The target is an RXLR effector family protein from Phytophthora infestans.

Target sequence: MLAWESYLSVFNKAHRGKETTLIETLTNQFTTLGTVKLLQEGRKSAPTKKIAEELQLAQFARWYYVGKSEEDLVAMLKLPKHSWREYPNAAVIHAYNKFYNAAE

Starting binder sequence: MKSDFEFLVEVLKEVLDDLKNKPFPRKELESLEKFIIIIEENLDEAEEALDEEDDDEYAKEERADIKKLRDIADKVKEVIKKLLN

All structures and outcomes here are computed rather than measured, and real binding may differ.

## F5S + I38L

How does the starting binder respond to F5S + I38L, in helices 1 and 2?

Result: Computed binding goes down sharply. Originally, binder Phe5 lies against target Gln29 and Phe30, and Ile38 against target Lys37, Leu38 and Glu41. Serine removes an aromatic ring and leucine shifts a branch point, but the variant cannot be placed reliably and neither mutation is isolated. The starting design remains the reference, the best so far.

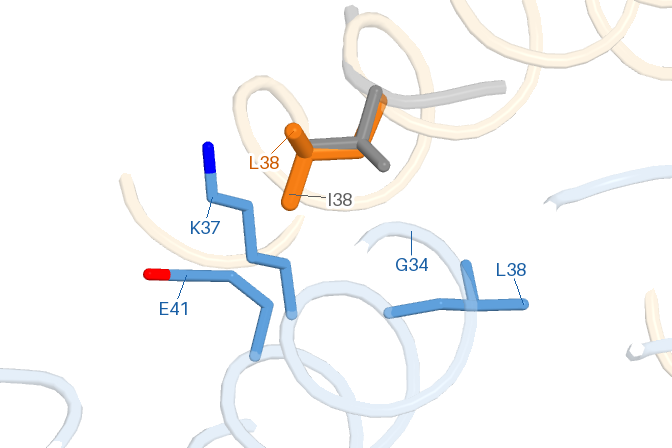
I38L near target Gly34, Lys37, Leu38 and Glu41, with the old side chain gray, the new one orange and target residues blue. Dashes in these pictures mark polar contacts in a single prediction; some don't hold up in repeat predictions, and the text doesn't count them.

## F5S + S31E

What happens when F5S is paired with S31E in helix 2?

Result: The pair is predicted to be very damaging, leaving no dependable binding arrangement. Binder Ser31 hydrogen-bonds to target Glu41, which a glutamate might repel. Both variants so far share F5S, making it a suspect too, though it is never tested alone.

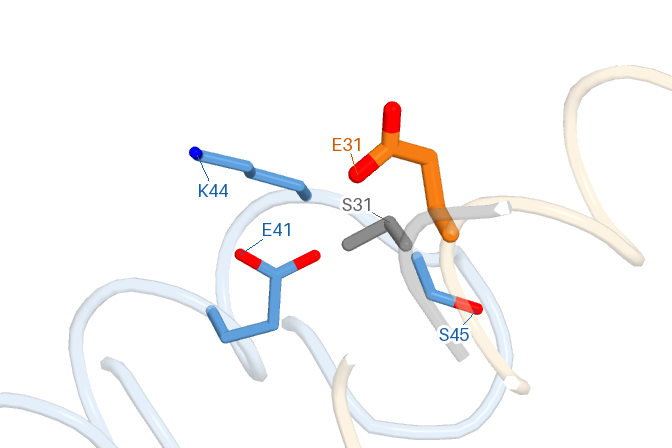
S31E with target Glu41, Lys44 and Ser45.

## L50Y

What does L50Y, a change to an aromatic residue in helix 2, do?

Result: Predicted binding is improved. Neither leucine nor tyrosine at binder position 50 touches the target consistently, so contacts do not explain the gain. This variant becomes the reference.

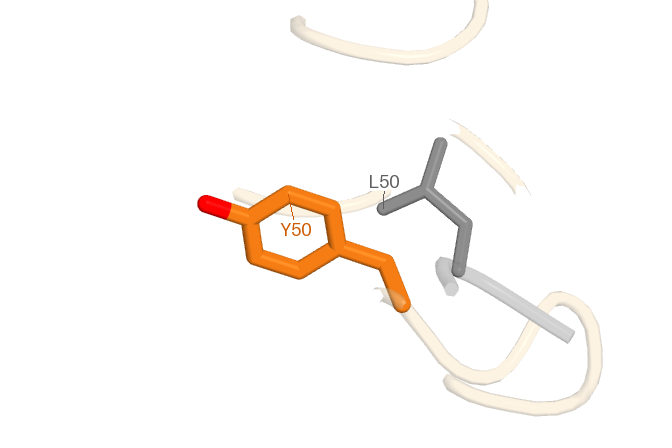
L50Y, with no target residue close enough to draw.

## I38F

How does an aromatic ring fare elsewhere in helix 2, with I38F?

Result: This mutation is expected to reduce affinity greatly. Binder Ile38 rests on the target helix carrying Lys37, Leu38 and Glu41, whereas the phenylalanine variant has no trustworthy placement. The ring may be too bulky for this spot between helices.

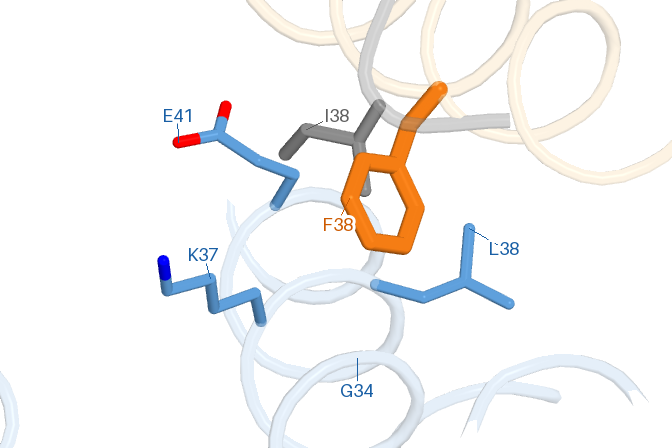
I38F with target Gly34, Lys37, Leu38 and Glu41.

## N42S

What follows from N42S, which shortens a polar side chain in helix 2?

Result: Computed binding goes down. Binder Asn42 touches target Phe30 and Gly34 and hydrogen-bonds to the Gly34 backbone. Serine keeps only Phe30, probably because it lacks the amide's reach. Binder Leu43 also loses Phe30, while Val15 gains target Pro47.

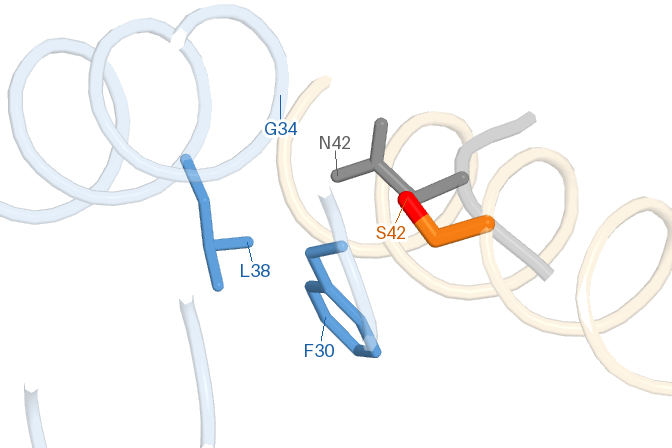
N42S with target Phe30, Gly34 and Leu38.

## D4I + D18A

What is the effect of replacing two helix 1 aspartates through D4I + D18A?

Result: The pair is expected to enhance affinity. Binder Asp4 touches only target Thr25, whereas Ile4 also reaches Leu26 and Gln29. Ala18 settles against target Pro47, which Asp18 only grazes. Both sites plausibly suit nonpolar side chains, since a carboxylate is costly to shield from water, but neither mutation can be credited separately.

Other contacts shift too: binder Ile38 and Ile39 gain target Phe30 as Phe5 loses it, and Ser31 trades its bond to the target Glu41 backbone for contact with Lys44. The new reference carries both mutations along with L50Y.

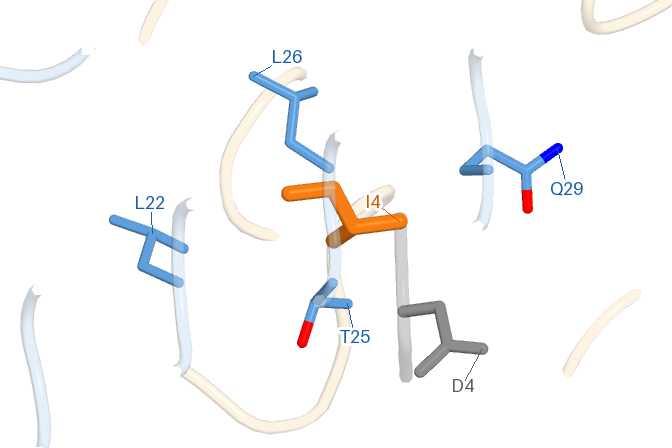
D4I with target Leu22, Thr25, Leu26 and Gln29.

## E14Y

How does E14Y, in helix 1, compare with the reference?

Result: Predicted binding is essentially unchanged. Binder Glu14 lies against target Leu2 and Trp4, and tyrosine keeps both while adding Pro47. An extra contact is therefore no guarantee of a gain, and the reference retains Glu14.

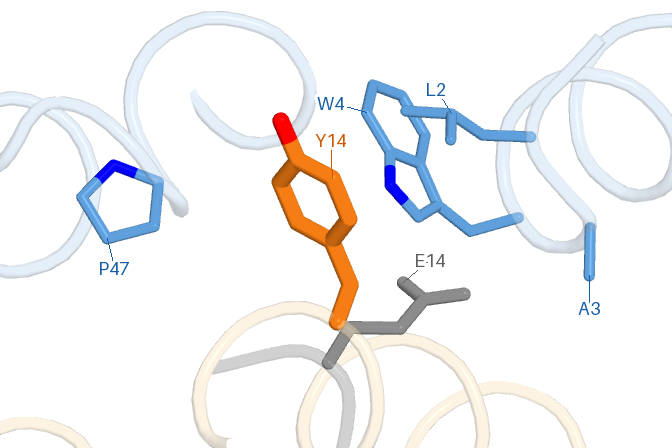
E14Y with target Leu2, Ala3, Trp4 and Pro47.

## I4N + V15A

What do I4N + V15A, both in helix 1, do together?

Result: Predicted binding is reduced. Binder Asn4 keeps target Thr25 and Gln29 but loses the Leu26 contact made by isoleucine. Val15 brushes target Pro47 and Thr48, and alanine brushes only Pro47. Among other shifts, binder Ala18 loses Pro47. The outcome fits a nonpolar preference at position 4, although V15A may contribute.

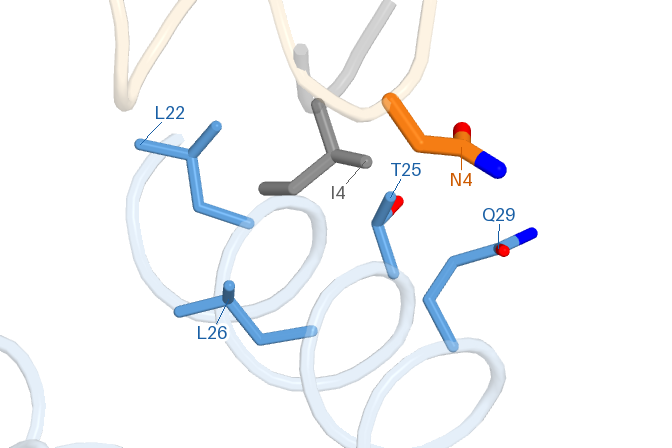
I4N with target Leu22, Thr25, Leu26 and Gln29.

## N42H

What happens when N42H puts an imidazole ring in helix 2?

Result: Computed binding goes down steeply. In the current reference, binder Asn42 touches target Gln29 and Phe30 and hydrogen-bonds to both the side chain and backbone of Gln29. Histidine bonds to the Phe30 backbone instead and loses Gln29. Taken with N42S, this suggests that the amide's size and geometry matter beyond mere polarity.

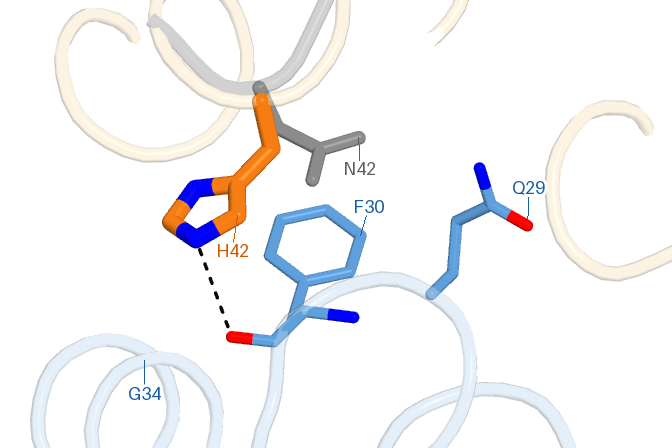
N42H with target Gln29, Phe30 and Gly34.

## L8V

How does the binder respond to L8V, one carbon fewer in helix 1?

Result: The mutation is predicted to be highly damaging. Binder Leu8 presses against target Phe30, but valine makes no lasting target contact, and binder Ile38 loses Phe30 as well. Leucine's length seems necessary to reach the ring, and valine's lower helix propensity may add to the cost.

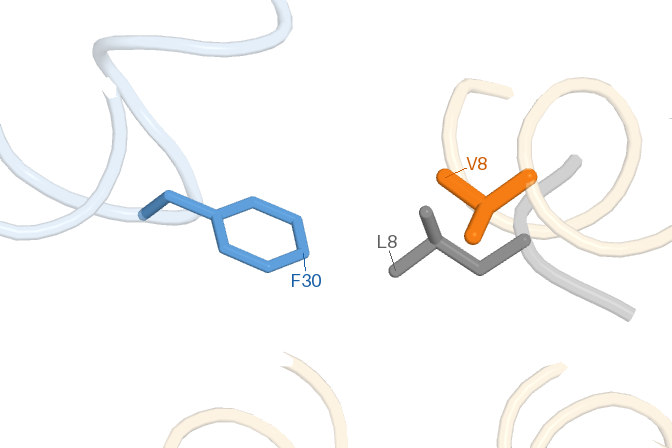
L8V with target Phe30.

## F5L + F35D

What comes of F5L + F35D, replacing one phenylalanine in each of the first two helices?

Result: Predicted binding is greatly reduced, and the binder docks differently. Position 5 moves from target Gln29 to Thr48. Binder Phe35 covers target Leu38, Glu41, Gly42 and Thr48, whereas Asp35 hydrogen-bonds to target Ser9 and the Val10 backbone and forms a salt bridge with Lys13. These polar contacts belong to another binding mode and apparently do not make up for the original one.

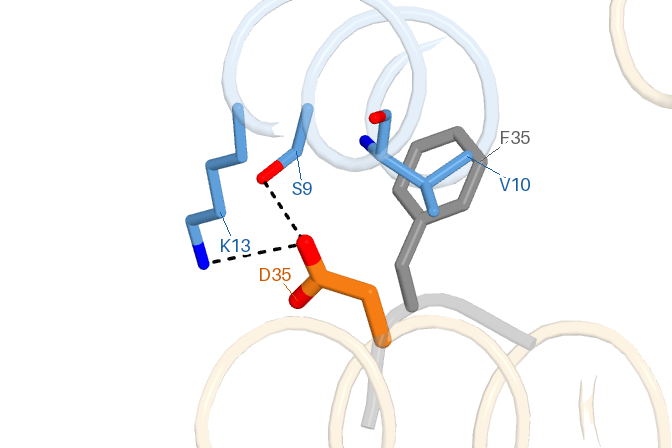
F35D with target Ser9, Val10 and Lys13, the reference binder overlaid on the variant's pose.

## F24L

What does F24L do in the loop between helices 1 and 2?

Result: The change is predicted to be tolerated, with no clear gain. Binder Phe24 and Leu24 both rest on target Pro47, so an aliphatic side chain appears to serve as well as a ring. The reference keeps Phe24.

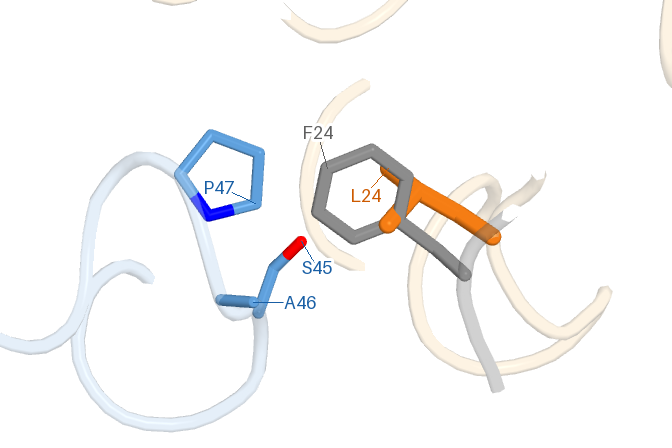
F24L with target Ser45, Ala46 and Pro47.

## F35D

How does F35D fare on its own?

Result: Computed binding drops drastically, and no reliable complex emerges. Losing binder Phe35 is thus enough for a large predicted loss without F5L. Its ring probably fills the space that the absence of a side chain leaves at target Gly42, beside Leu38 and Thr48. Aspartate offers little nonpolar surface and would put a negative charge near target Glu41.

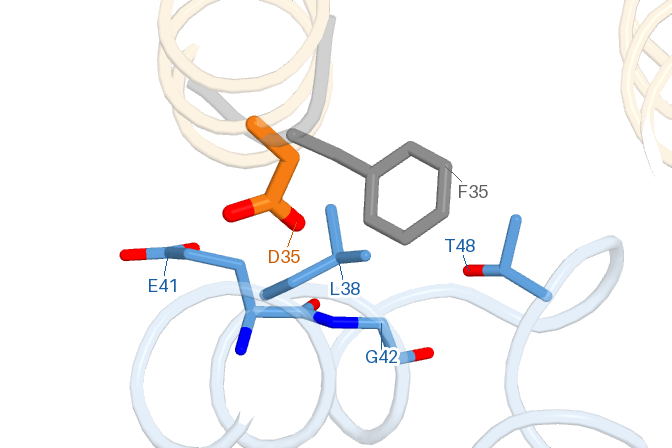
F35D with target Leu38, Glu41, Gly42 and Thr48, the variant overlaid on the reference pose.

## L32N

What is the effect of L32N, an amide of similar size in helix 2?

Result: A large reduction in affinity is expected. Binder Leu32 touches only target Ser45, yet the asparagine variant has no convincing docked position. That contact hardly explains the size of the loss; leucine may also support the binder's helix or core.

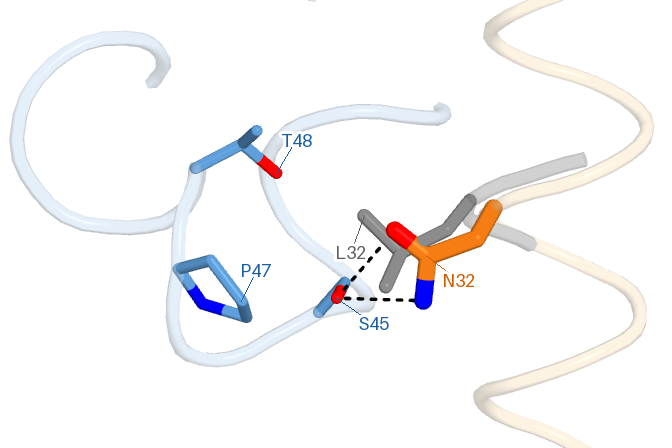
L32N with target Ser45, Pro47 and Thr48.

## F7L

What happens with F7L, a smaller nonpolar residue in helix 1?

Result: Predicted binding is reduced. Binder Phe7 spans target Leu22, Ile51 and Leu55, whereas leucine only skims Leu22. Binder Asn42 also loses its bond to the target Gln29 backbone. This hydrophobic patch seems to need the ring's breadth.

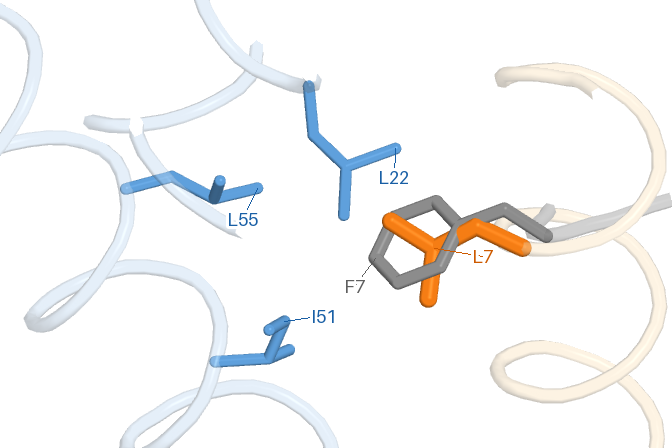
F7L with target Leu22, Ile51 and Leu55.

## F7I

How does the differently branched F7I compare with the reference?

Result: This mutation is expected to reduce affinity. Binder Ile7 makes contact with target Leu22 but misses Ile51 and Leu55, both of which phenylalanine reaches. The two substitutions together suggest that hydrophobicity without sufficient size falls short here.

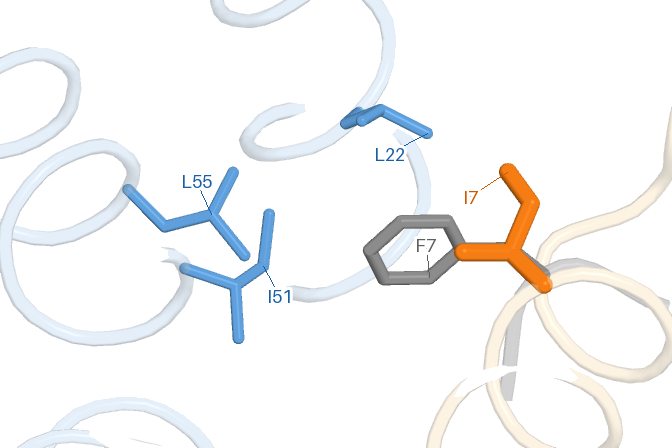
F7I with target Leu22, Ile51 and Leu55.

## E14D

What follows from E14D, which keeps the charge on a shorter side chain?

Result: Computed binding stays about level. Binder Asp14 exchanges glutamate's packing against target Leu2 and Trp4 for contact with Ala3 and hydrogen bonds to the Ala3 and Trp4 backbone. Binder Lys2 and Glu10 also gain target Tyr7. As with E14Y, the position appears permissive, and Glu14 stays.

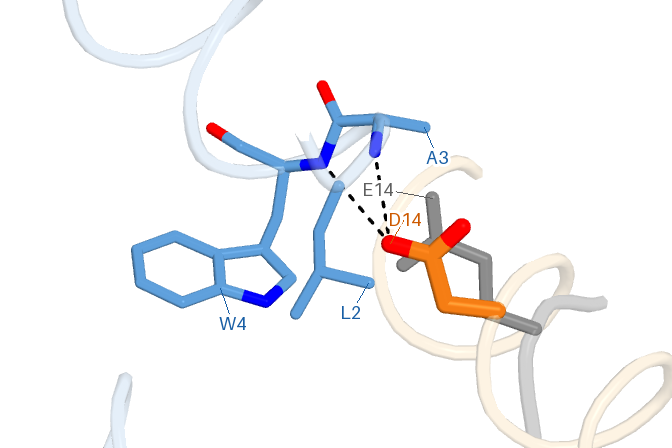
E14D with target Leu2, Ala3 and Trp4.

## V15Y + A46S

What do V15Y + A46S, in helices 1 and 2, do?

Result: The combination is predicted to be severely damaging, and the binder's position becomes uncertain. In the reference, binder Val15 only grazes target Pro47 and Thr48, and Ala46 grazes target Gln29. Tyrosine may crowd its surroundings and serine may weaken the helix, but their effects cannot be separated.

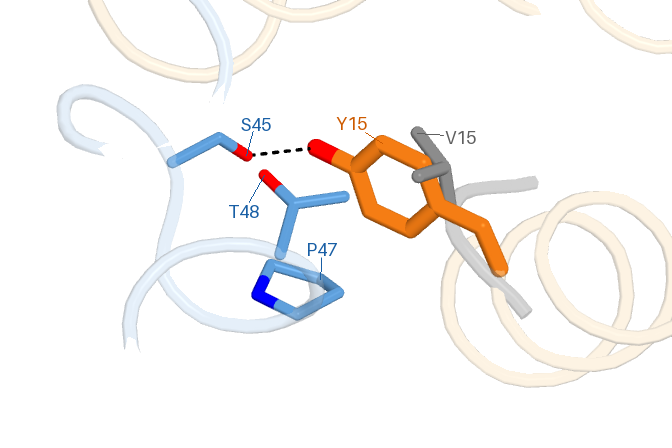
V15Y with target Ser45, Pro47 and Thr48.

## M1D + A59V

How does the binder respond to M1D + A59V, at its N-terminus and in helix 3?

Result: Predicted binding is roughly unchanged. Neither binder position holds a target contact before or after. Other contacts rearrange without a clear net effect: binder Ile4 gains target Leu22, for example, while Ile38 and Ile39 lose target Phe30. Neither mutation is carried forward.

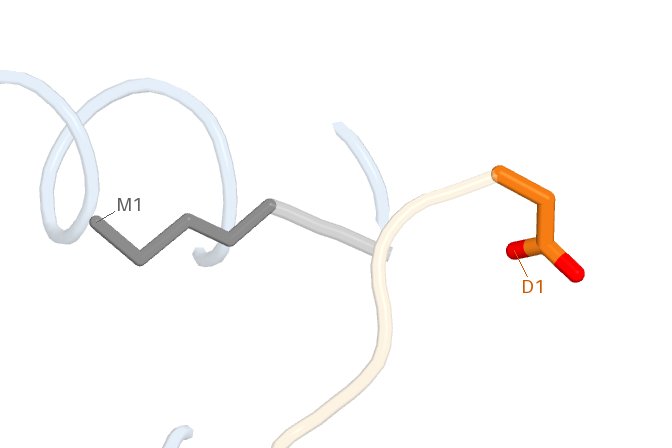
M1D, the reference binder overlaid on the variant's pose, with no target residue close enough to draw.

## The final design and the target's preferences

The best design is D4I + D18A + L50Y. Its predicted binding is much improved over the start, and its interface is modelled with confidence.

Final binder sequence: MKSIFEFLVEVLKEVLDALKNKPFPRKELESLEKFIIIIEENLDEAEEAYDEEDDDEYAKEERADIKKLRDIADKVKEVIKKLLN

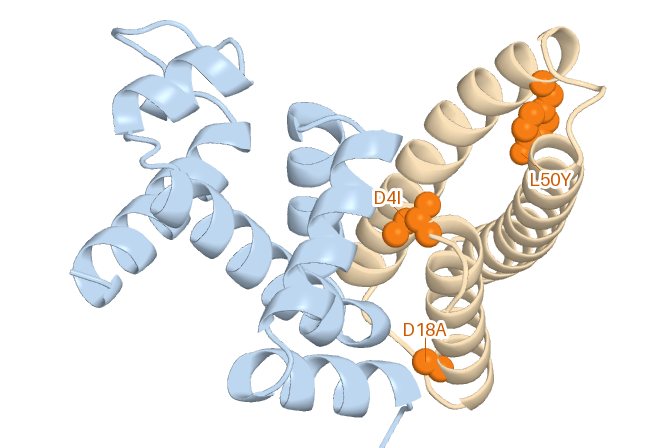
The whole final complex, with the target pale blue, the binder pale orange and side chains that differ from the start as orange spheres.

The predictions favor well-fitted nonpolar side chains along binder helices 1 and 2. In helix 1, Phe7 spans target Leu22, Ile51 and Leu55, and Leu8 reaches target Phe30. Ile4 against target Leu26 and Ala18 against target Pro47 are favored as a pair over aspartates. In helix 2, Phe35 covers the target surface around Gly42, Ile38 lies on target Lys37 and Leu38, and Leu32 matters more than its Ser45 contact suggests.

Among polar residues, binder Asn42, bonded to target Gln29, is preferred to serine or histidine. Binder Glu28 hydrogen-bonds to target Ser45 and Ala46, but is untested. Tyr50 is favored without any steady target contact, while position 14 accepts glutamate, aspartate or tyrosine, and position 24 phenylalanine or leucine.

The predictions argue against smaller side chains at binder positions 7 and 8, a bulky ring at 38, asparagine at 32 and aspartate at 35. F5S, S31E, V15Y and A46S also warrant caution, though each appears only in paired mutations.